Client: The target is a DUF3085 domain-containing protein from Hyphomicrobiales.

Target sequence: MTILQRNALEILIPGTTHVLERNGKEAYVYFGQDGTAHMLLDDGEARSGYWRLCDDGYVTDWDTGVTGDWILHHEENGIVYVGRQSGNRLRMIGVLFGNAKDLPRQAA

Starting nanobody: QLQLVESGGGLVQAGGSMRLSCAASGSSDDYGAGWHRQAPGKQRELVAAILRTRTYYDDSVKGRFTISRDNTKNTVYLQMNSLKVEDTAVYYCARLGGGRARYFYWGQGTQVTVSS

The two are predicted to dock like this:
């Protein structure tokens, strides 16, 4: 297990869409190179806001008032988001170039 | 639709001050606003943001720039003090519009040029 550091995060995160697995469904986060971010959760909730890198992770501030503070673990079976305070784990099942899911979107 | 009118840019000597304004027509309640800049040959970067009650500043401007809102005028400001030549860029206002879509709406940009 390795915690991804800034040099790896700078390749993996800006300008990409991360696909996260939650309870058999997908959630998406787009990280704009300009610091904007958009999320579509597995239950159809949409969020928009800002993100920035830290040395060993990233933080988000969402328009809903929710914040995120995430560490990325490279484990045997892939990359896992781990909440810095909560310890909650989200499996990353894909990294797509660009705003591949056309976020922001509201689920129907 | 959210429409934005940016103003306040121009030429200023290093060490000077300038205030940018971004007035919006339409709804932008409770979400947020930001200022971004793009210098020649560089990618557009976030300079400052205000989202609900939280503010953010890029390290290069912290202590010199202040973002603020006047909700009665539906206007967001960027006060820029102690300006440096490296602050030269096109500055873009971004507003996170209300409603279900949660889009960022962008101004057309205003040039700020800081001369030595």
């Amino acid at each position: 297990m390795t915690i991804l550091q800034r040099n790896a995060l700078e390749i993996l995160i800006p300008g990409t869409t991360h696909v996260l697995e939650r309870n058999g469904k997908e959630a998406y986060v787009y990280f704009g190179q300009d610091g904007t971010a958009h999320m579509l959760l597995d239950d159809g909730e949409a969020r928009s806001g800002y993100w920035r890198l830290c040395d060993d992770g990233y933080v988000t501030d969402w328009d809903t008032g929710v914040t995120g503070d995430w560490i990325l673990h490279h484990e045997e079976n892939g990359i896992v988001y781990v909440g810095r305070q909560s310890g909650n784990r989200l499996r990353m099942i894909g990294v797509l170039f660009g705003n591949a899911k056309d976020l922001p979107r509201q689920a129907a | 639709q959210l429409q934005l009118v940016e103003s306040g840019g121009g030429l200023v000597q290093a060490g000077g001050s300038m205030r940018l304004s971004c007035a919006a027509s339409g709804s932008s309640d409770d979400y947020g606003a930001g200022w971004h800049r793009q210098a020649p040959g560089k990618q557009r970067e976030l300079v400052a943001a205000i989202l609900r009650t939280r503010t953010y500043y890029d390290d290069s401007v912290k202590g010199r720039f202040t973002i603020s809102r006047d909700n009665t005028k539906n206007t967001v400001y960027l006060q820029m003090n102690s300006l440096k030549v490296e602050d030269t860029a096109v500055y873009y206002c971004a507003r996170l519009g209300g409603g279900r879509a949660r889009y960022f709406y962008w101004g057309q940009g205003t040039q700020v040029t800081v001369s030595s």

Consultant: Every structure and binding outcome here is computed rather than measured.

Client: What happens if the binder takes Ala33 to Leu, Arg54 to Ile and Leu96 to Gln?

Consultant: The mutant scores far below the starting design, which remains the current lead. Ile cannot keep the salt bridge from CDR2's Arg54 to target Asp61, and Gln puts a polar group where Leu96 rests against target Ser48 and Asp63. No reliable complex emerges, so these explanations are inferences from the old contacts.

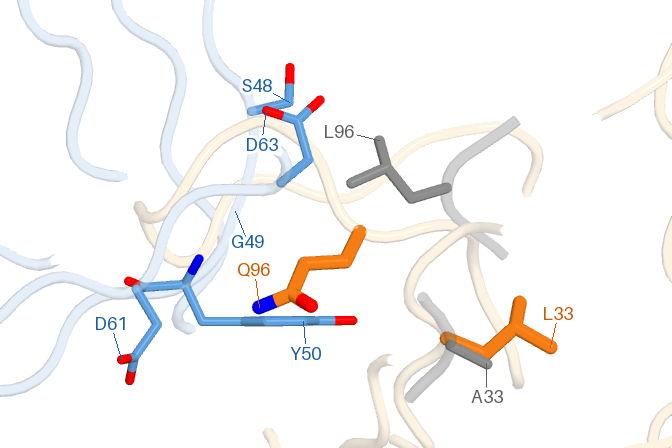
Leu96 to Gln and Ala33 to Leu are overlaid on the earlier pose near target Ser48, Tyr50 and Asp63, with old side chains gray, new ones orange and target residues blue. The close-ups each come from a single predicted structure, whose polar contacts are dashed; the text follows the consensus of the predictions, so the two can differ.

Client: How about Leu51 to Phe, Arg54 to Asn and Tyr103 to Trp?

Consultant: The calculation strongly disfavors them. Binder Leu51 lies against target Asp61, Trp62 and Asp63, where a rigid ring may not fit, and neutral Asn cannot replace Arg54's charge. The mutant's placement is too uncertain to show new contacts.

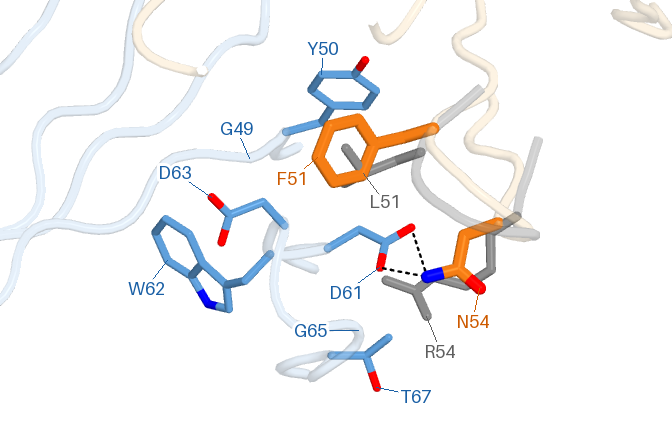
Leu51 to Phe and Arg54 to Asn appear beside target Asp61, Trp62 and Thr67.

Client: And Asp30 to Gln, Arg54 to His and Ala101 to Leu?

Consultant: The modelled interaction gets much weaker, with no dependable pose. In the lead, binder Asp30 has no lasting contact and Ala101 only grazes target Pro104. Suspicion therefore falls on His54, which is shorter than Arg and mostly uncharged, a poorer partner for target Asp61.

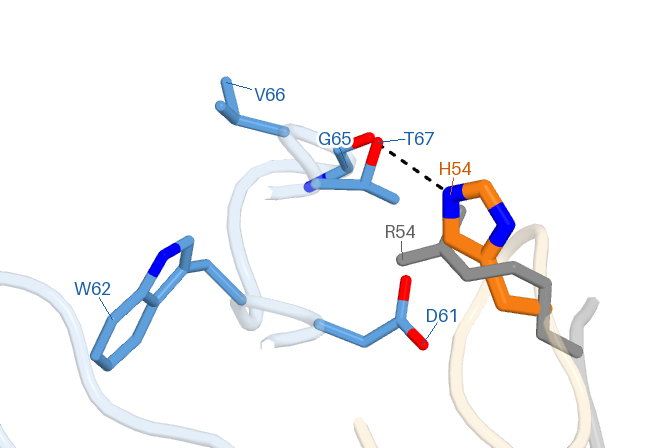
Arg54 to His is shown with target Asp61 and Thr67.

Client: What if Leu51 to Phe and Arg54 to Asn come with Tyr103 to Arg?

Consultant: That is predicted to weaken binding greatly, and the complex is again unresolved. The result is similar with Trp or Arg at binder position 103, which suggests the shared CDR2 swaps are responsible, without separating them.

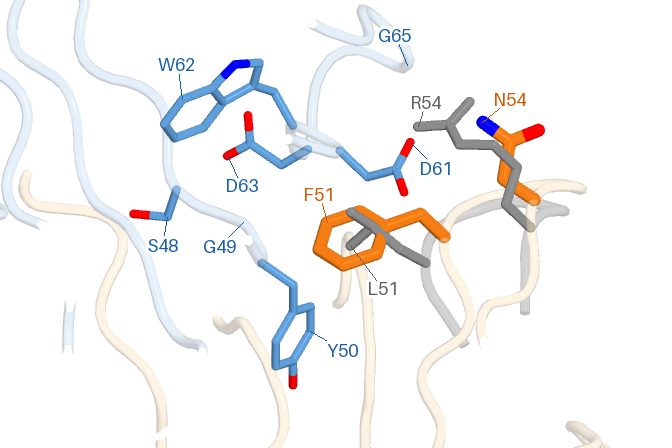
Leu51 to Phe and Arg54 to Asn are drawn near target Tyr50, Asp61 and Asp63.

Client: What about Ser28 to Ile, Thr53 to Glu and Tyr103 to Arg?

Consultant: This mutant scores far below the lead and cannot be placed reliably. Of the original residues, only Tyr103 steadily touches the target, at Pro104. Glu53 might be repelled by the acidic patch facing CDR2, but the contacts do not explain the drop.

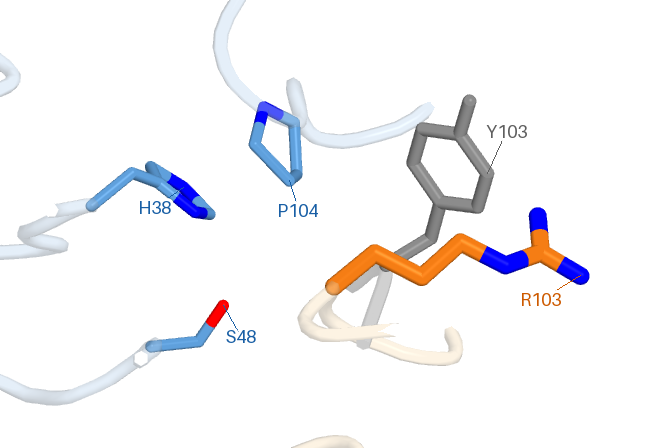
Tyr103 to Arg appears with target His38, Ser48 and Pro104.

Client: How do Tyr31 to Arg, Arg54 to His and Leu96 to His fare?

Consultant: They are predicted to be very harmful. Binder Tyr31 and Leu96 both lean on target Asp63, while Arg54 pairs with target Asp61. Disturbing them together plausibly loosens the hold on this acidic patch, though there is no trustworthy structure to check.

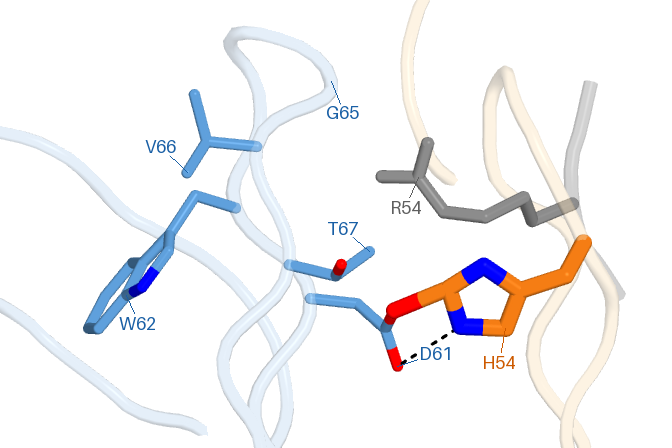
Arg54 to His is seen among target Asp61, Trp62 and Thr67.

Client: Suppose the swaps are Asp30 to Thr, Arg52 to Gln and Leu96 to Tyr?

Consultant: The set is heavily disfavored by the calculation, leaving the new contacts unknown. Binder Arg52 hydrogen-bonds to the backbone of target Asp63 and lies against Thr64. Gln has less reach and no charge, and Tyr may be too bulky for Leu96's place beside target Ser48.

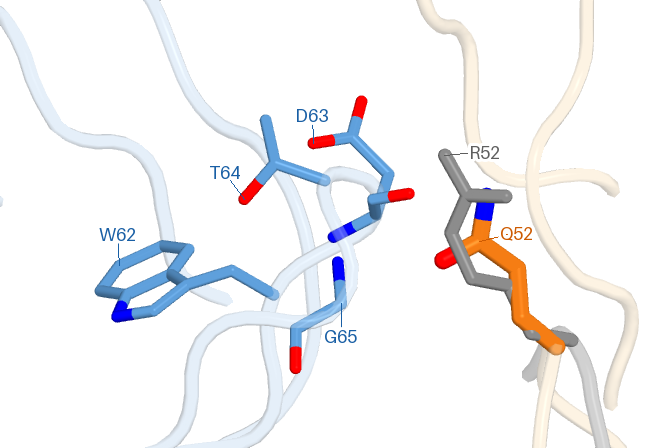
Arg52 to Gln is overlaid on the earlier pose near target Asp63 and Thr64.

Client: And Tyr31 to Gln, Arg52 to Ser and Tyr56 to His?

Consultant: Predicted binding weakens sharply, and no clear pose emerges. Ser is probably too short to reach the backbone of target Asp63. The other swaps replace tyrosines resting on target Asp63 and the target's own Arg52, so the blame may be shared.

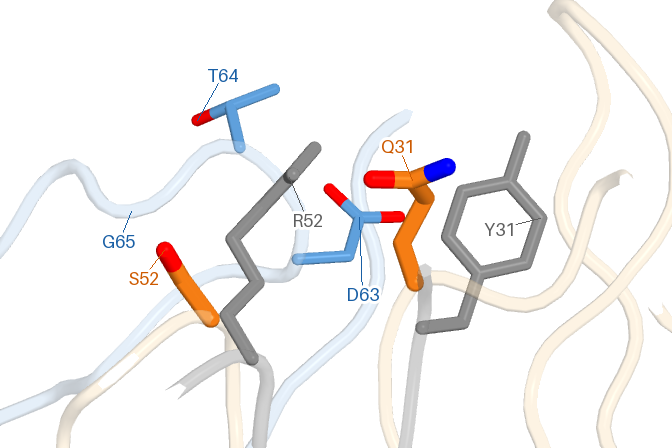
Arg52 to Ser and Tyr31 to Gln are shown by target Asp63, Thr64 and Gly65.

Client: What comes of Tyr56 to Trp, Ala101 to Glu and Phe104 to Asn?

Consultant: The modelled interaction gets far weaker. Binder Phe104, in CDR3, nestles against target Thr36, His38, Gly49 and Tyr50. Small, polar Asn is unlikely to cover that surface, although the mutant's placement is too doubtful to confirm it.

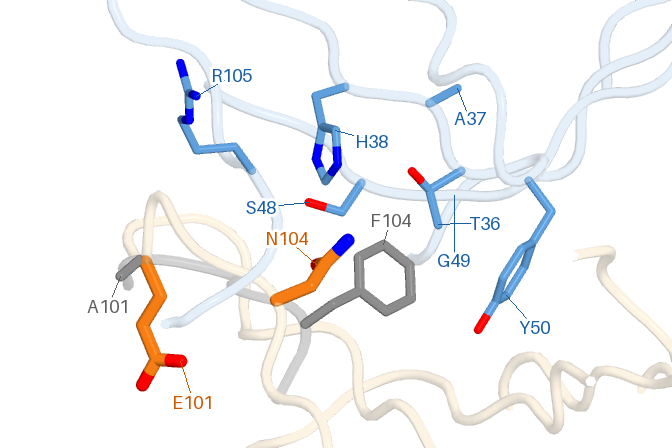
Phe104 to Asn and Ala101 to Glu appear with target Thr36, His38 and Tyr50.

Client: How about Ala49 to Leu, Arg52 to Gln and Arg102 to Gln?

Consultant: These score far below the lead, without a credible complex. Binder Ala49 sits against target Tyr50, where Leu may crowd it. Both arginines engage target Asp63, Arg102 through a salt bridge, so the swaps also remove positive charge beside that acid.

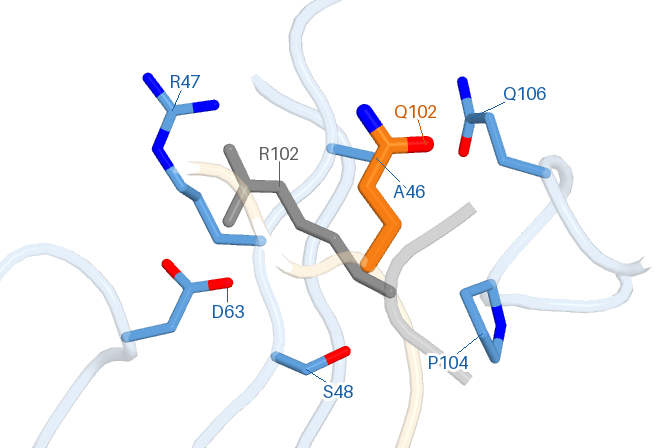
Arg102 to Gln is drawn with target Ala46, Ser48 and Asp63.

Client: And Leu51 to His, Arg52 to Leu and Phe104 to Ile?

Consultant: Together they are predicted to be severely harmful, so the starting design still leads. Leu52 cannot make a side-chain hydrogen bond to target Asp63, His51 makes a nonpolar contact polar, and Ile104 lacks a flat ring. With the pose unsettled, any of these could matter.

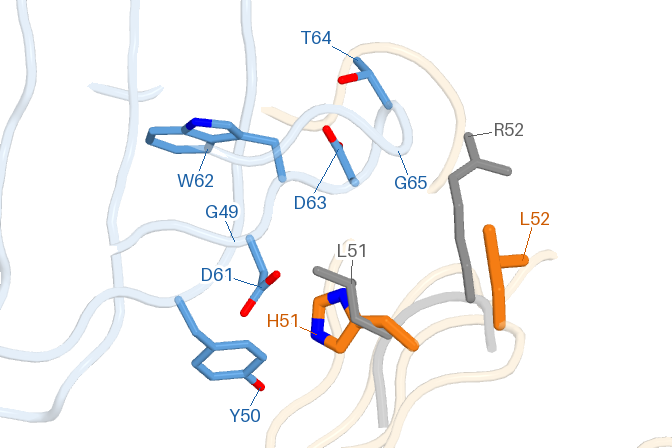
Leu51 to His and Arg52 to Leu are overlaid on the earlier pose near target Asp61, Asp63 and Thr64.

Client: What do Tyr31 to Asn, Ala101 to Asp and Arg102 to His do?

Consultant: They are predicted to strengthen binding greatly, and all three pass into the current lead. Binder His102 keeps the hydrogen bond to target Ala46's backbone and the one from its own backbone to target Ser48. It meets target Asp63 with a hydrogen bond in place of the salt bridge.

Binder Asn31 still rests on that aspartate, Leu96 loses touch with it, and Asp101 only brushes it and target Gln106. Compact His may suit this polar site better than flexible Arg, but no swap can be credited alone, and the contacts do not clearly explain so large a gain.

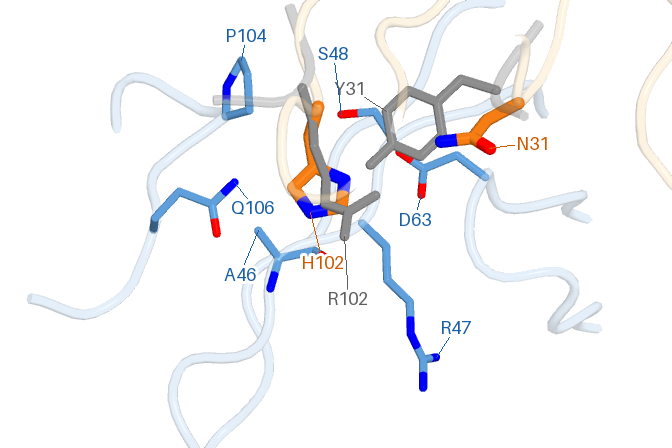
Arg102 to His and Tyr31 to Asn appear beside target Ala46, Ser48 and Asp63.

Client: From there, what about Tyr56 to Arg, His102 to Arg and Tyr103 to Arg?

Consultant: The mutant scores about level with the current lead and is not kept. Binder position 56 trades contact with target Arg52 for a salt bridge to target Asp61. Arg102 restores the bridge to target Asp63 and adds contacts with target Arg47 and Pro104. Arg103 stays against that proline, while binder Asn31 loses its contact. Extra salt bridges bring no net gain, perhaps because stripping water from charges offsets their attraction.

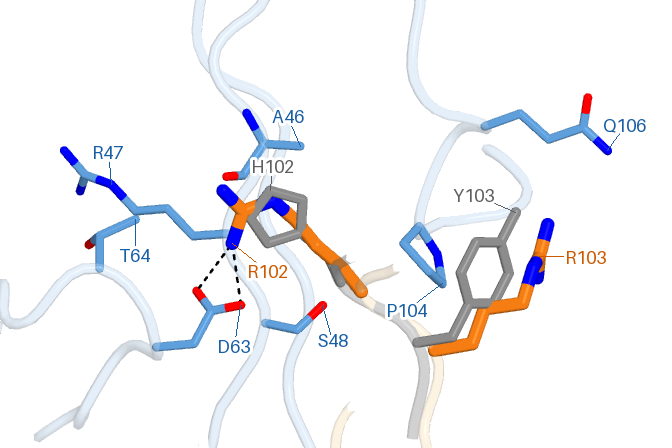
His102 to Arg and Tyr103 to Arg are shown with target Arg47, Asp63 and Pro104.

Client: And Leu51 to Ile, Tyr56 to Trp and Tyr103 to Arg?

Consultant: The modelled interaction gets stronger, making this mutant the current lead. Binder Leu51 touches target Tyr50 and Asp61 in the previous lead, and Ile keeps both while adding Gly49. Trp56 still lies against target Arg52, offering a broader ring to that cation, while Arg103 only skims target Pro104 and Gln106. In the binder's framework, His36 gains a hydrogen bond to target Tyr50. A closer fit around CDR2 is plausible, though the swaps' contributions cannot be separated.

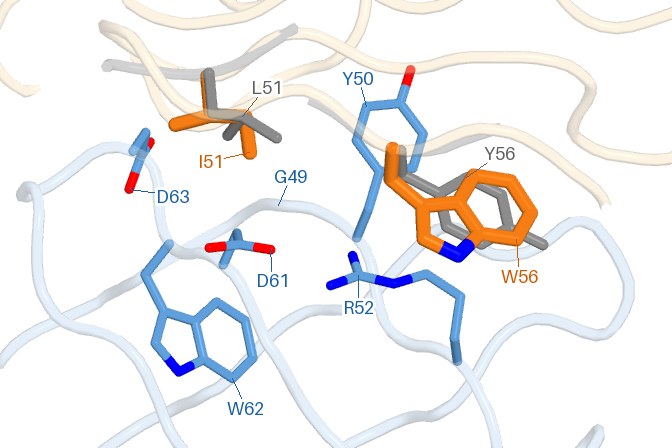
Leu51 to Ile and Tyr56 to Trp are drawn near target Gly49, Tyr50 and Arg52.

Client: How do Asn31 to Asp, Trp56 to Tyr and His102 to Arg compare?

Consultant: They score below the current lead, which stands. Binder Asn31 has no stable contact in this lead, whereas Asp31 grazes target Asp63, bringing like charges together. Tyr56 offers target Arg52 a smaller ring, and Arg102 again bridges to target Asp63. Despite some added packing, hydrogen bonds disappear between binder Gln43 and target Gln33, and between binder Arg52 and target Thr64's backbone. Those costs may outweigh the salt bridge.

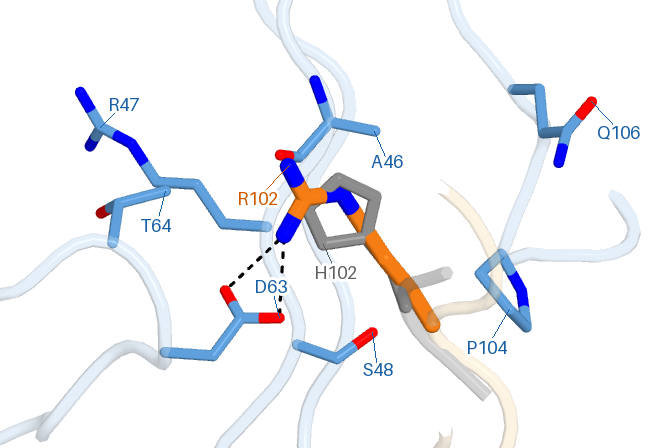
His102 to Arg appears among target Ala46, Arg47, Asp63 and Pro104.

Client: What about Trp56 to Phe, Leu96 to Tyr and Phe104 to Thr?

Consultant: The calculation strongly disfavors them, so the lead is unchanged. No convincing pose remains, but Thr probably cannot fill Phe104's place against target His38 and Tyr50. Tyr96 may crowd target Ser48, and Phe56 has less surface for target Arg52.

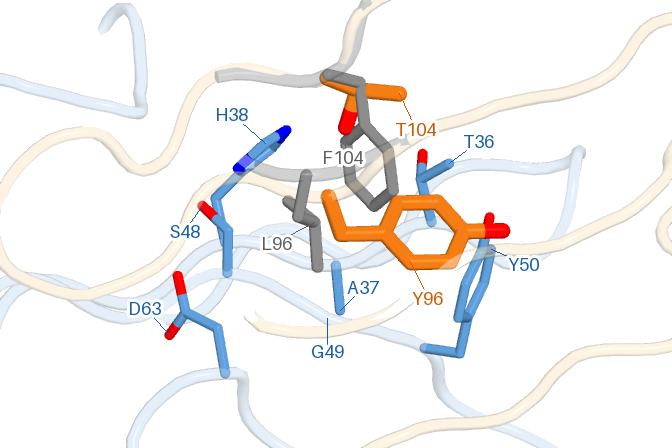
Phe104 to Thr and Leu96 to Tyr are overlaid on the earlier pose near target His38, Ser48 and Tyr50.

Client: Which design is best overall?

Consultant: The one carrying Tyr31 to Asn, Leu51 to Ile, Tyr56 to Trp, Ala101 to Asp, Arg102 to His and Tyr103 to Arg. It scores far above the start, with a confidently predicted interface.

Final sequence: QLQLVESGGGLVQAGGSMRLSCAASGSSDDNGAGWHRQAPGKQRELVAAIIRTRTWYDDSVKGRFTISRDNTKNTVYLQMNSLKVEDTAVYYCARLGGGRDHRFYWGQGTQVTVSS

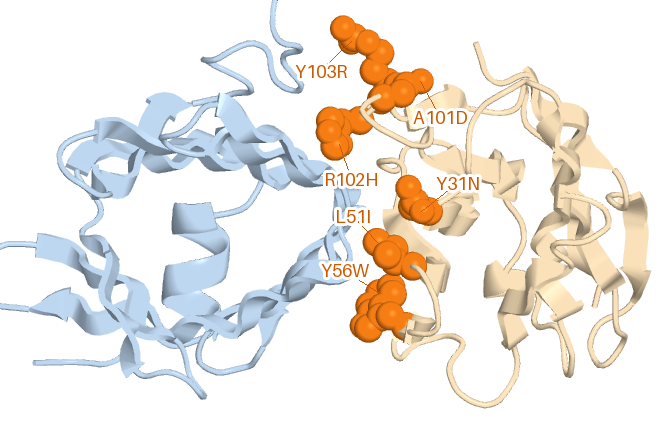
The whole final complex shows the target in pale blue and the binder in pale orange, with side chains that differ from the start as orange spheres.

Client: So what does this target want from a binder?

Consultant: The predictions favor long, positive side chains in CDR2, with Arg54 pairing with target Asp61 and binder Arg52 bonding to the backbone of target Asp63 and Thr64. Around target Ser48, Gly49 and Tyr50, they favor well-fitting nonpolar residues: small Ala49, aliphatic Ile51 and Leu96, and aromatic Phe104.

The preferred combination also has a broad ring at binder position 56 against target Arg52, and a compact hydrogen-bonding His at 102. The framework contributes too, with His36, Gln43, Leu46 and Trp106 all meeting the target.

The calculations argue against replacing binder Arg52, Arg54 or Phe104, or putting rings or polar groups at 51 or 96, although each warning rests on swaps made in groups. Nor do they reward simply adding salt bridges, since fit and hydrogen bonding appear to matter alongside charge.